Interviewer: The target is a type II toxin-antitoxin system RelE/ParE family toxin from Runella.

Its sequence: MAFQIIYSPNSQEDIREILVYLLDKWGFEASHNFSEFLIDTVDMLVQQPYAGRKHELLSSVREFRVKPHYLVYYSVLEEQQIIHVLNIVDSRRKR

The starting antibody Fv, numbered sequentially along each chain: VH: EVKLEESGGGLVQPGGSMKLSCVASGFDLGKHFMNWVRQSPEKGLEWVAEITNLLGVVGTHYAESVKGRFTISRDDSKSSVYLQMNNLRPEDTGIYYCTRPTKSGLAYWGQGTLVTVSA VL: DIVLTQSPASLAVSLGQRATISCRASESLLRDDKNHLNWFQQKPGQPPKLLIYSASNLESGVPARFSGSGSGTDFSLNIHPMEEDDIAMYFCQQTYISTLTFGGGTKLEIK

Computed backbone of the complex, before any changes:
Amino acid sequence: MAFQIIYSPNSQEDIREILVYLLDKWGFEASHNFSEFLIDTVDMLVQQPYAGRKHELLSSVREFRVKPHYLVYYSVLEEQQIIHVLNIVDSRRKR
Amino acid sequence: EVKLEESGGGLVQPGGSMKLSCVASGFDLGKHFMNWVRQSPEKGLEWVAEITNLLGVVGTHYAESVKGRFTISRDDSKSSVYLQMNNLRPEDTGIYYCTRPTKSGLAYWGQGTLVTVSA
Amino acid sequence: DIVLTQSPASLAVSLGQRATISCRASESLLRDDKNHLNWFQQKPGQPPKLLIYSASNLESGVPARFSGSGSGTDFSLNIHPMEEDDIAMYFCQQTYISTLTFGGGTKLEIK
């Protein structure tokens, strides 16, 4: 069985907000580069669900970098074969 | 081979409506953003609208001159993008191109479909 | 909106000579050491074709006789040596903001 990816409502809103921000502040190319890098990252996580570094405080959460400076926070639900994407954030901004 | 084919253009009176179609082949439309660009002798090349799809999250963006009158949409199962044009004006006259951007820019274009808005 | 002003509107160049087309932006297109300016070629009866992206990078399949230069607000497209196949309209386009805009175009002919 292959892992499936599920996007939380928060992660879906994160995607929308990042695209709007990139289009408004950084232009056409930045938004299209982000979309390419995110797709590549998600495809890689399906192949290697545990590649992300464990979160320092939340033991069930992992993080993986999306070029050039975004982080994907996700959990692996092994029994269900699900990667649950929780948030996507700009790593240069503190949460 | 990436191929984009526009259709649905023609003659329409001011205030009328028209729906353009763009059929894509040679790539998975669902993985790509799509744009409409129009061209007229008087105004040259004008970007009209973009429809995005990133991991199922769809967004739309419009040129100010067409906001509220035009609606871009997609049906990825039919490999198609649409442009619904309402309340058409003579200045909307032009050749309408469907285009697919890459990270470099608007790299793939169809042949265009002519829209003429005239009394 | 960002306005792009091309000059000249029309240009005739002898075969083998250099053609230079200018594009001036109403505000800087430079961000993070990248200039968000593209160039297109359009031949009669055809859609535009992307030639140059980010001011100076050749799109795949574009002959090396095409080159782009400039930064900030002032950009140039150079064609050297001029060939018959290069008779076309040329447009600059900014990709700095999502509201994409194009220059008015330059008609290039053989002298």
């Amino acid at each position: 069985m292959a892992f499936q990816i599920i996007y939380s409502p928060n992660s879906q809103e994160d995607i929308r907000e990042i695209l709007v921000y990139l289009l408004d502040k950084w232009g056409f190319e930045a938004s299209h580069n982000f979309s390419e890098f995110l797709i590549d990252t998600v495809d890689m996580l399906v192949q290697q669900p545990y590649a992300g570094r464990k979160h320092e405080l939340l033991s069930s959460v992992r993080e993986f970098r999306v070029k050039p400076h975004y982080l994907v926070y996700y959990s692996v639900l092994e029994e269900q074969q699900i990667i649950h994407v929780l948030n996507i954030v700009d790593s240069r901004r503190k949460r | 081979e990436v191929k984009l084919e526009e259709s649905g253009g023609g003659l329409v009176q001011p205030g009328g409506s028209m729906k353009l179609s763009c059929v894509a082949s040679g790539f998975d439309l669902g993985k790509h953003f799509m744009n409409w660009v129009r061209q007229s002798p008087e105004k040259g090349l004008e970007w009209v609208a973009e429809i995005t799809n990133l991991l199922g999250v769809v967004g739309t963006h419009y040129a100010e001159s067409v906001k509220g009158r035009f609606t871009i949409s997609r049906d990825d199962s039919k490999s198609s993008v649409y442009l619904q044009m309402n309340n058409l004006r003579p200045e909307d006259t032009g050749i309408y191109y469907c285009t697919r951007p890459t990270k470099s820019g608007l790299a793939y274009w169809g042949q265009g479909t002519l829209v003429t808005v005239s009394a | 909106d960002i306005v792009l002003t091309q000059s000249p509107a029309s240009l005739a160049v002898s075969l083998g000579q250099r053609a230079t087309i200018s594009c001036r932006a109403s505000e800087s297109l430079l961000r993070d050491d990248k200039n968000h300016l593209n160039w297109f070629q359009q031949k009669p009866g055809q859609p535009p074709k992307l030639l140059i992206y980010s001011a100076s990078n050749l799109e795949s399949g574009v002959p090396a006789r095409f080159s782009g230069s400039g930064s900030g607000t002032d950009f140039s497209l150079n064609i050297h040596p001029m060939e018959e196949d290069d008779i076309a309209m040329y447009f600059c386009q900014q990709t700095y903001i999502s509201t994409l805009t194009f220059g008015g175009g330059t008609k290039l002919e053989i002298k």

Designer: All structures and mutation effects here are inferred from computer predictions, not measured.

Interviewer: What does serine in place of heavy-chain Leu55, in CDR-H2, do?

Designer: It underperforms the starting design in silico. Neither version settles into a reliable position on the target, so there are no contacts to explain the difference. The start remains the current lead.

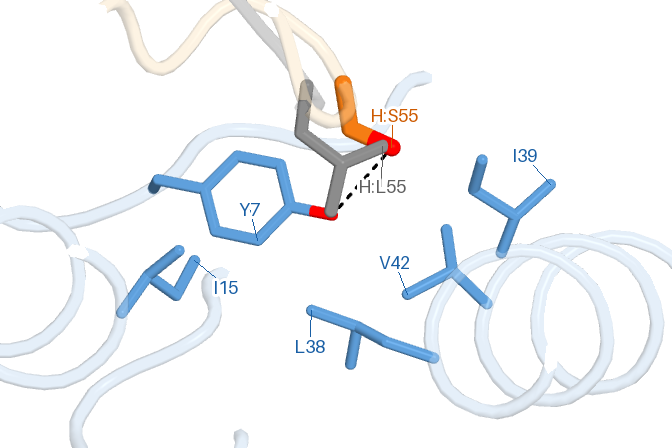
Serine in place of heavy-chain Leu55, with the old side chain gray, the new one orange, and target residues including Tyr7, Ile15 and Leu38 blue. Here and below, any dashes link polar atoms that lie close in one sampled model; the text follows the consensus of the predictions, so the two can differ.

Interviewer: And alanine in place of the same Leu55?

Designer: That is expected to help, and it becomes the current lead. The antibody now has a defined placement, with Ala55 resting against the target's Tyr7 and making a backbone hydrogen bond to its Gln12. The spot seems to suit a small, nonpolar side chain: leucine may be too bulky and serine too polar.

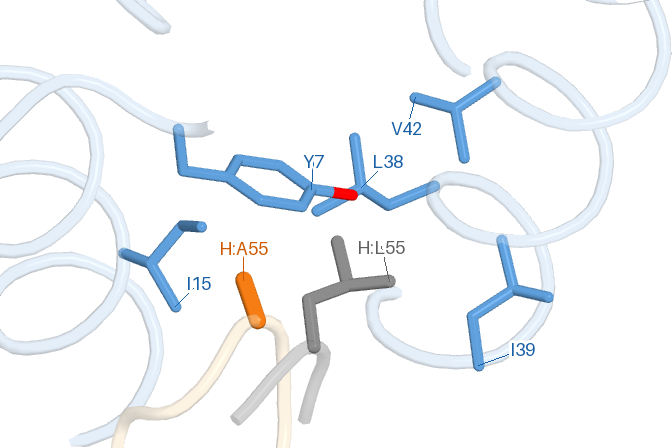
Alanine in place of heavy-chain Leu55, with target Tyr7, Ile15, Leu38, Ile39 and Val42.

Interviewer: What about phenylalanine in place of heavy-chain Thr52, in the same loop?

Designer: It performs about the same in silico, so the lead keeps threonine. Thr52 has no consistent contact with the target, whereas the ring reaches the target's Leu19 and Leu23. Added hydrophobic contact does not automatically make a better design.

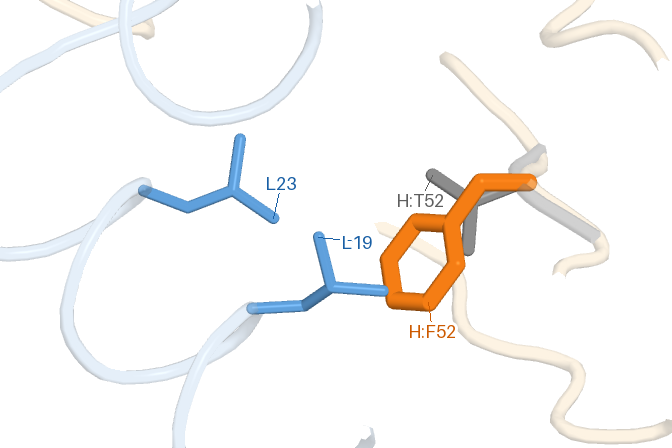
Phenylalanine in place of heavy-chain Thr52, with target Leu19 and Leu23.

Interviewer: How does phenylalanine in place of light-chain Leu100, in CDR-L3, fare?

Designer: It is expected to reduce affinity, and leucine stays. Both side chains lie against the target's Phe28, so the contacts alone don't account for the loss. A larger ring may crowd that residue.

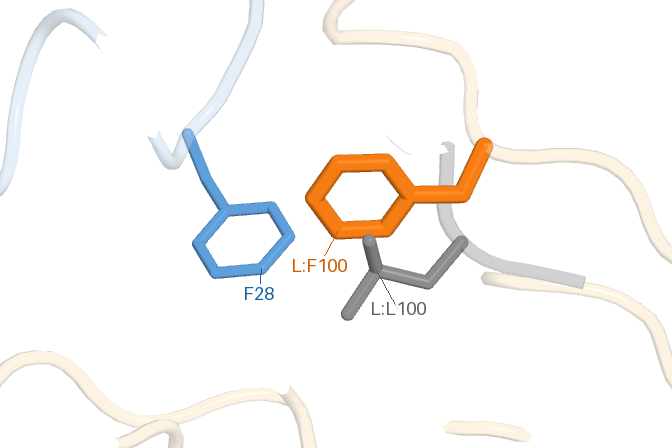
Phenylalanine in place of light-chain Leu100, with target Phe28.

Interviewer: And glycine in place of nearby light-chain Ser98?

Designer: This design underperforms the current lead in silico and is set aside. Serine's packing against the target's Leu23 gives way to a hydrogen bond between their backbones. Light-chain Lys34 gains contact with the target's Glu29, but light-chain Thr95 loses both its hydrogen bond and its packing there, which may be the greater cost.

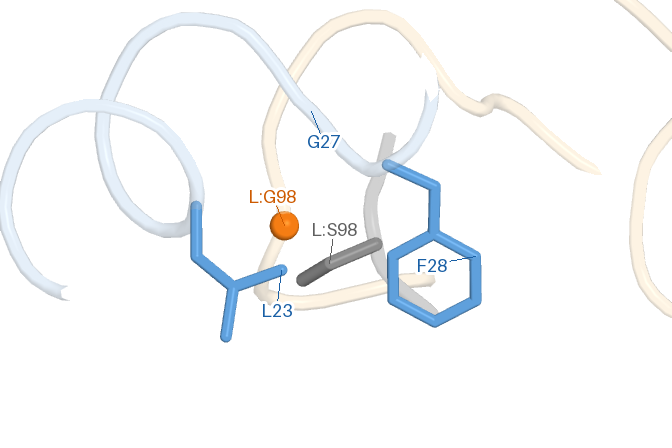
Glycine in place of light-chain Ser98, with target Leu23, Gly27 and Phe28.

Interviewer: What happens with serine in place of light-chain Ile97?

Designer: The mutation is expected to enhance affinity and joins Ala55 in the current lead. Isoleucine only grazes the target's loop at Gly27 and Phe28. Serine forms a main-chain hydrogen bond with the backbone of Phe28, and heavy-chain Glu50 now packs against that residue too. Removing a poorly used hydrophobic group may let the loops meet more closely.

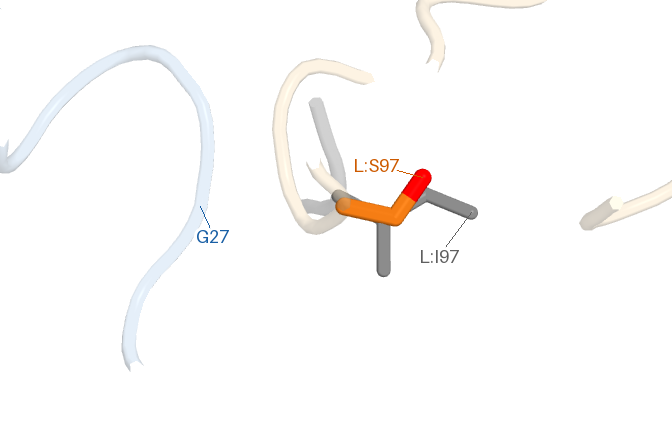
Serine in place of light-chain Ile97, with target Gly27.

Interviewer: With that lead, what does phenylalanine in place of heavy-chain Thr52 do?

Designer: Here it is expected to hurt, so threonine stays. The ring touches the target's Leu19, which threonine doesn't steadily do, but no longer reaches Leu23. In neither background does the extra bulk pay off.

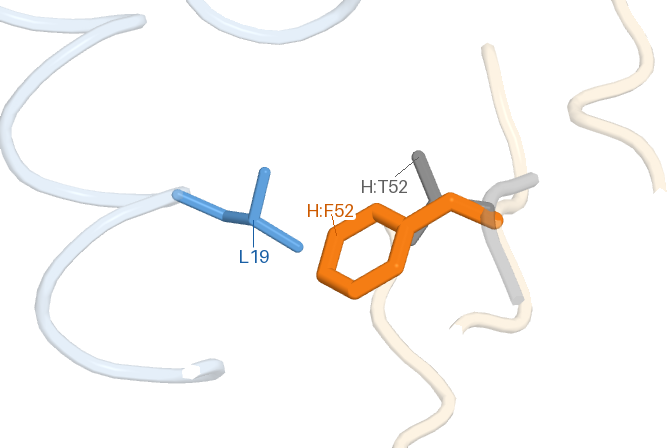
Phenylalanine in place of heavy-chain Thr52, with target Leu19.

Interviewer: What about lysine in place of light-chain Arg31, in CDR-L1?

Designer: Lysine underperforms in silico, and the lead keeps arginine. Each packs against the target's Trp26 and hydrogen-bonds to its backbone, so the contacts leave the result unexplained. Arginine's flat guanidinium group may simply fit better beside an aromatic ring.

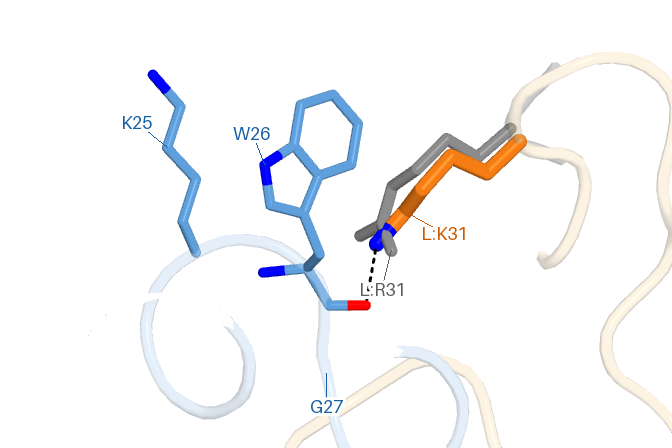
Lysine in place of light-chain Arg31, with target Lys25, Trp26 and Gly27.

Interviewer: And phenylalanine in place of heavy-chain Leu54, in CDR-H2?

Designer: That is expected to hurt badly, and it is not kept. Leu54 nestles among the target's helical residues Ile15, Leu19, Phe34, Ser35, Leu38 and Ile39. With phenylalanine, the antibody has no dependable placement at all. This largely hydrophobic pocket probably cannot accommodate the rigid ring.

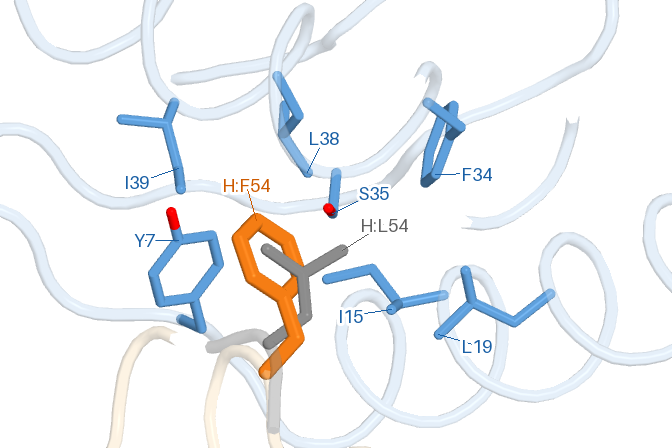
Phenylalanine in place of heavy-chain Leu54, with target residues including Ile15, Leu19, Phe34 and Leu38.

Interviewer: How does glycine in place of light-chain Ser98 fare alongside Ser97?

Designer: It is expected to make little difference, and serine stays. Glycine trades packing on the target's Leu23 for glancing contact with Leu23, Gly27 and Phe28. Light-chain Thr95 loses nothing this time, which may be why the earlier penalty disappears.

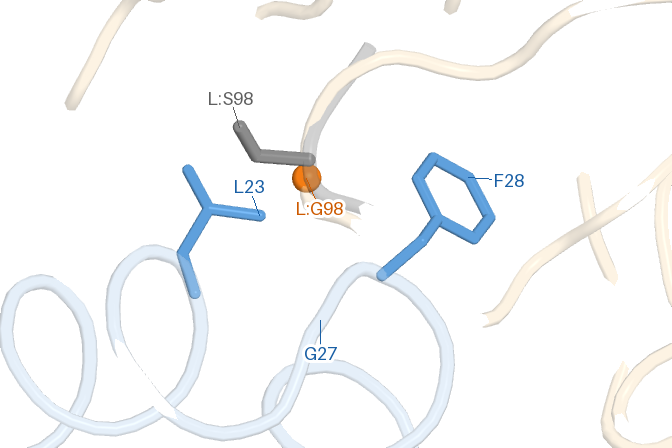
Glycine in place of light-chain Ser98, with target Leu23, Gly27 and Phe28.

Interviewer: What about glycine in place of heavy-chain Leu54?

Designer: It is expected to reduce affinity sharply, so leucine remains. Nothing is left to fill the pocket around the target's Ile15, Leu19 and Phe34, and the modelled placement again becomes unreliable. With both a larger and a smaller residue faring so poorly, leucine looks like a closely fitted anchor.

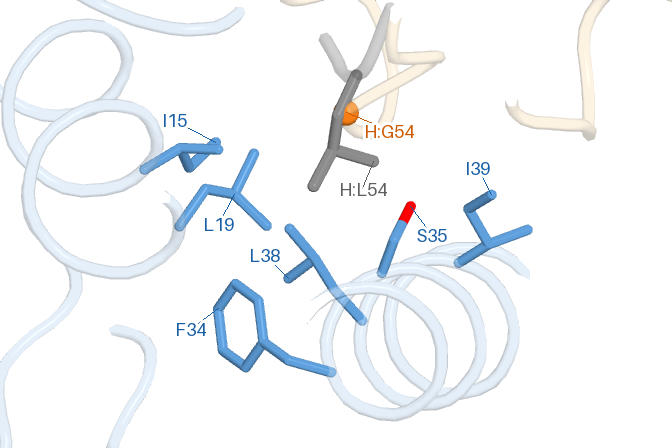
Glycine in place of heavy-chain Leu54, with target residues including Ile15, Leu19, Phe34 and Leu38.

Interviewer: And threonine in place of heavy-chain Val57, further along that loop?

Designer: The design underperforms in silico and is dropped. Valine lies against the target's Gln12, Ile15 and Arg16, while threonine only brushes Gln12. The two are similar in shape, so the likely problem is a hydroxyl where a methyl suits Ile15 and the aliphatic stems of its neighbours.

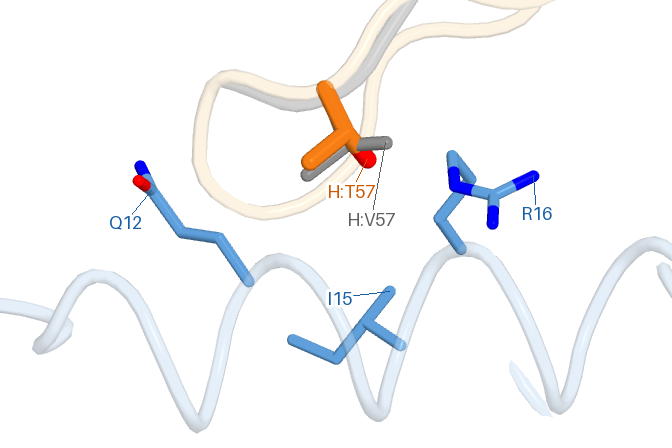
Threonine in place of heavy-chain Val57, with target Gln12, Ile15 and Arg16.

Interviewer: What does proline in place of light-chain Leu100 do?

Designer: It outperforms the current lead in silico and is carried forward with Ala55 and Ser97. Proline keeps leucine's contact with the target's Phe28. Heavy-chain Trp47 and Leu106 now pack against Phe28 as well, and heavy-chain Phe33 reaches the target's Ser31. Compact proline may let Phe28 settle deeper between the antibody chains, where phenylalanine could obstruct it, and may also stiffen the loop.

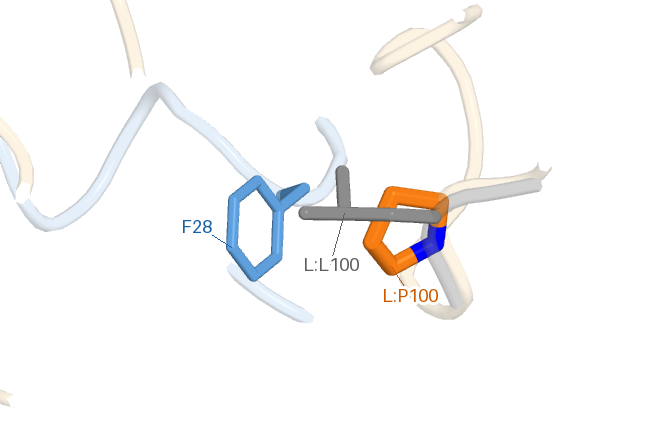
Proline in place of light-chain Leu100, with target Phe28.

Interviewer: How about alanine in place of heavy-chain Val57?

Designer: Alanine is expected to hurt, so valine is retained. It still touches the target's Gln12, Ile15 and Arg16, but presumably buries less surface. Taken with threonine, this suggests that both valine's size and its nonpolar character matter.

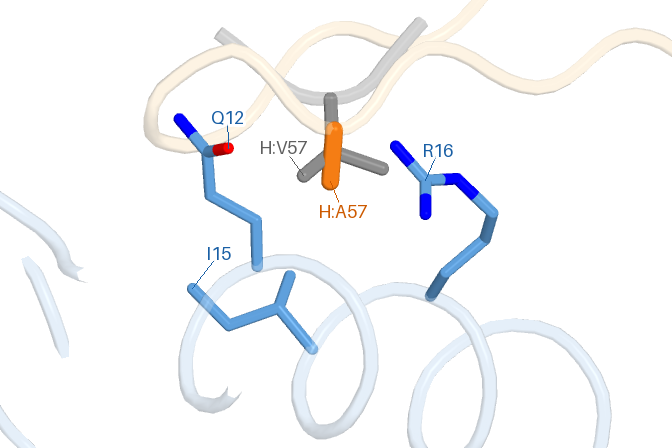
Alanine in place of heavy-chain Val57, with target Gln12, Ile15 and Arg16.

Interviewer: And threonine in place of light-chain Ser97?

Designer: The two are about level in silico, and the lead keeps serine. The backbone hydrogen bond to the target's Phe28 persists. Elsewhere, heavy-chain Lys31 gains packing on the target's Ile39 and a salt bridge to its Asp43, without an overall benefit.

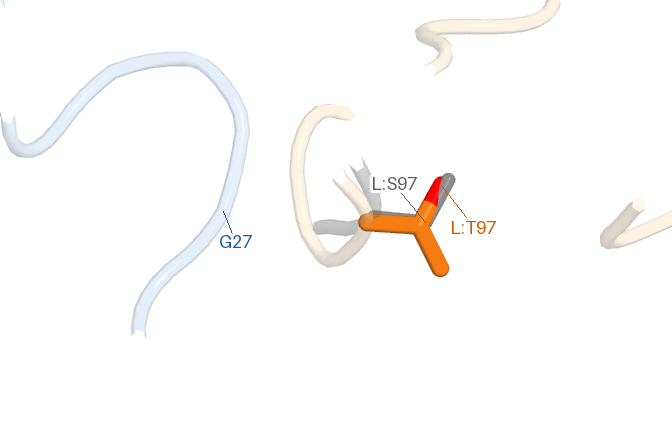
Threonine in place of light-chain Ser97, with target Gly27.

Interviewer: What about arginine in place of light-chain Ser97?

Designer: Affinity is expected to stay much the same, so serine remains. Arginine makes the same backbone hydrogen bond to the target's Phe28. Since serine, threonine and arginine do equally well, size seems unimportant here. They share that bond and a polar character, both of which isoleucine lacks.

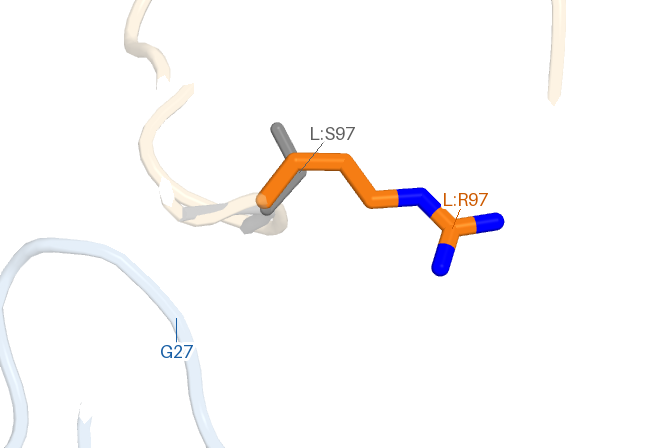
Arginine in place of light-chain Ser97, with target Gly27.

Interviewer: Which design is best overall?

Designer: The one with alanine in place of heavy-chain Leu55, serine in place of light-chain Ile97 and proline in place of light-chain Leu100. It far outperforms the start in silico, and its interface is predicted with confidence.

Its sequence: VH: EVKLEESGGGLVQPGGSMKLSCVASGFDLGKHFMNWVRQSPEKGLEWVAEITNLAGVVGTHYAESVKGRFTISRDDSKSSVYLQMNNLRPEDTGIYYCTRPTKSGLAYWGQGTLVTVSA VL: DIVLTQSPASLAVSLGQRATISCRASESLLRDDKNHLNWFQQKPGQPPKLLIYSASNLESGVPARFSGSGSGTDFSLNIHPMEEDDIAMYFCQQTYSSTPTFGGGTKLEIK

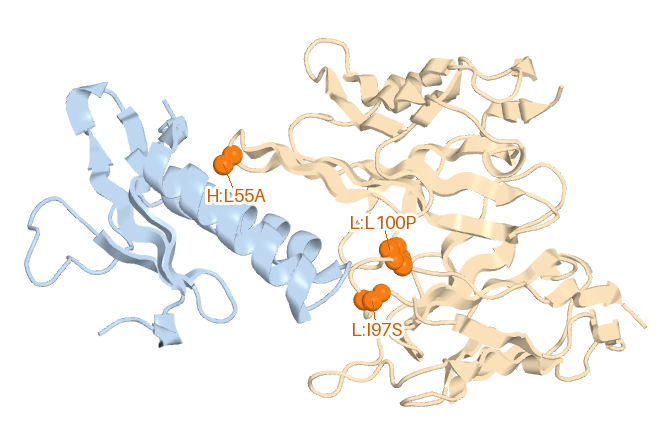
The whole final complex, with the target pale blue, the antibody pale orange and the side chains that differ from the start as orange spheres.

Interviewer: So what does this target want from a binder?

Designer: The predictions favor holding it in two places. On its helices, they favor heavy-chain Leu54 filling the pocket lined by Ile15, Leu19, Phe34, Leu38 and Ile39. Beside that anchor belong a small nonpolar residue at heavy-chain 55, against the target's Tyr7, and valine at heavy-chain 57, against its Gln12, Ile15 and Arg16.

At the target's loop, they favor enclosing Phe28 with compact light-chain Pro100 and heavy-chain Trp47, Glu50, His61 and Leu106, while light-chain Thr95 and a polar residue at light-chain 97 hydrogen-bond to its backbone. Light-chain Arg31 is preferred at the target's Trp26. The target's Glu29 is met by hydrogen bonds from light-chain Thr95 and His36 and a salt bridge from light-chain Lys34, though those residues are not themselves varied.

The predictions argue against phenylalanine at heavy-chain 52 or 54 or light-chain 100, against shrinking heavy-chain Leu54 or Val57, and against hydroxyls at heavy-chain 55 or 57. Glycine at light-chain 98 offers nothing, and even lysine for light-chain Arg31 is expected to hurt. Throughout, a close fit appears to matter more than added bulk.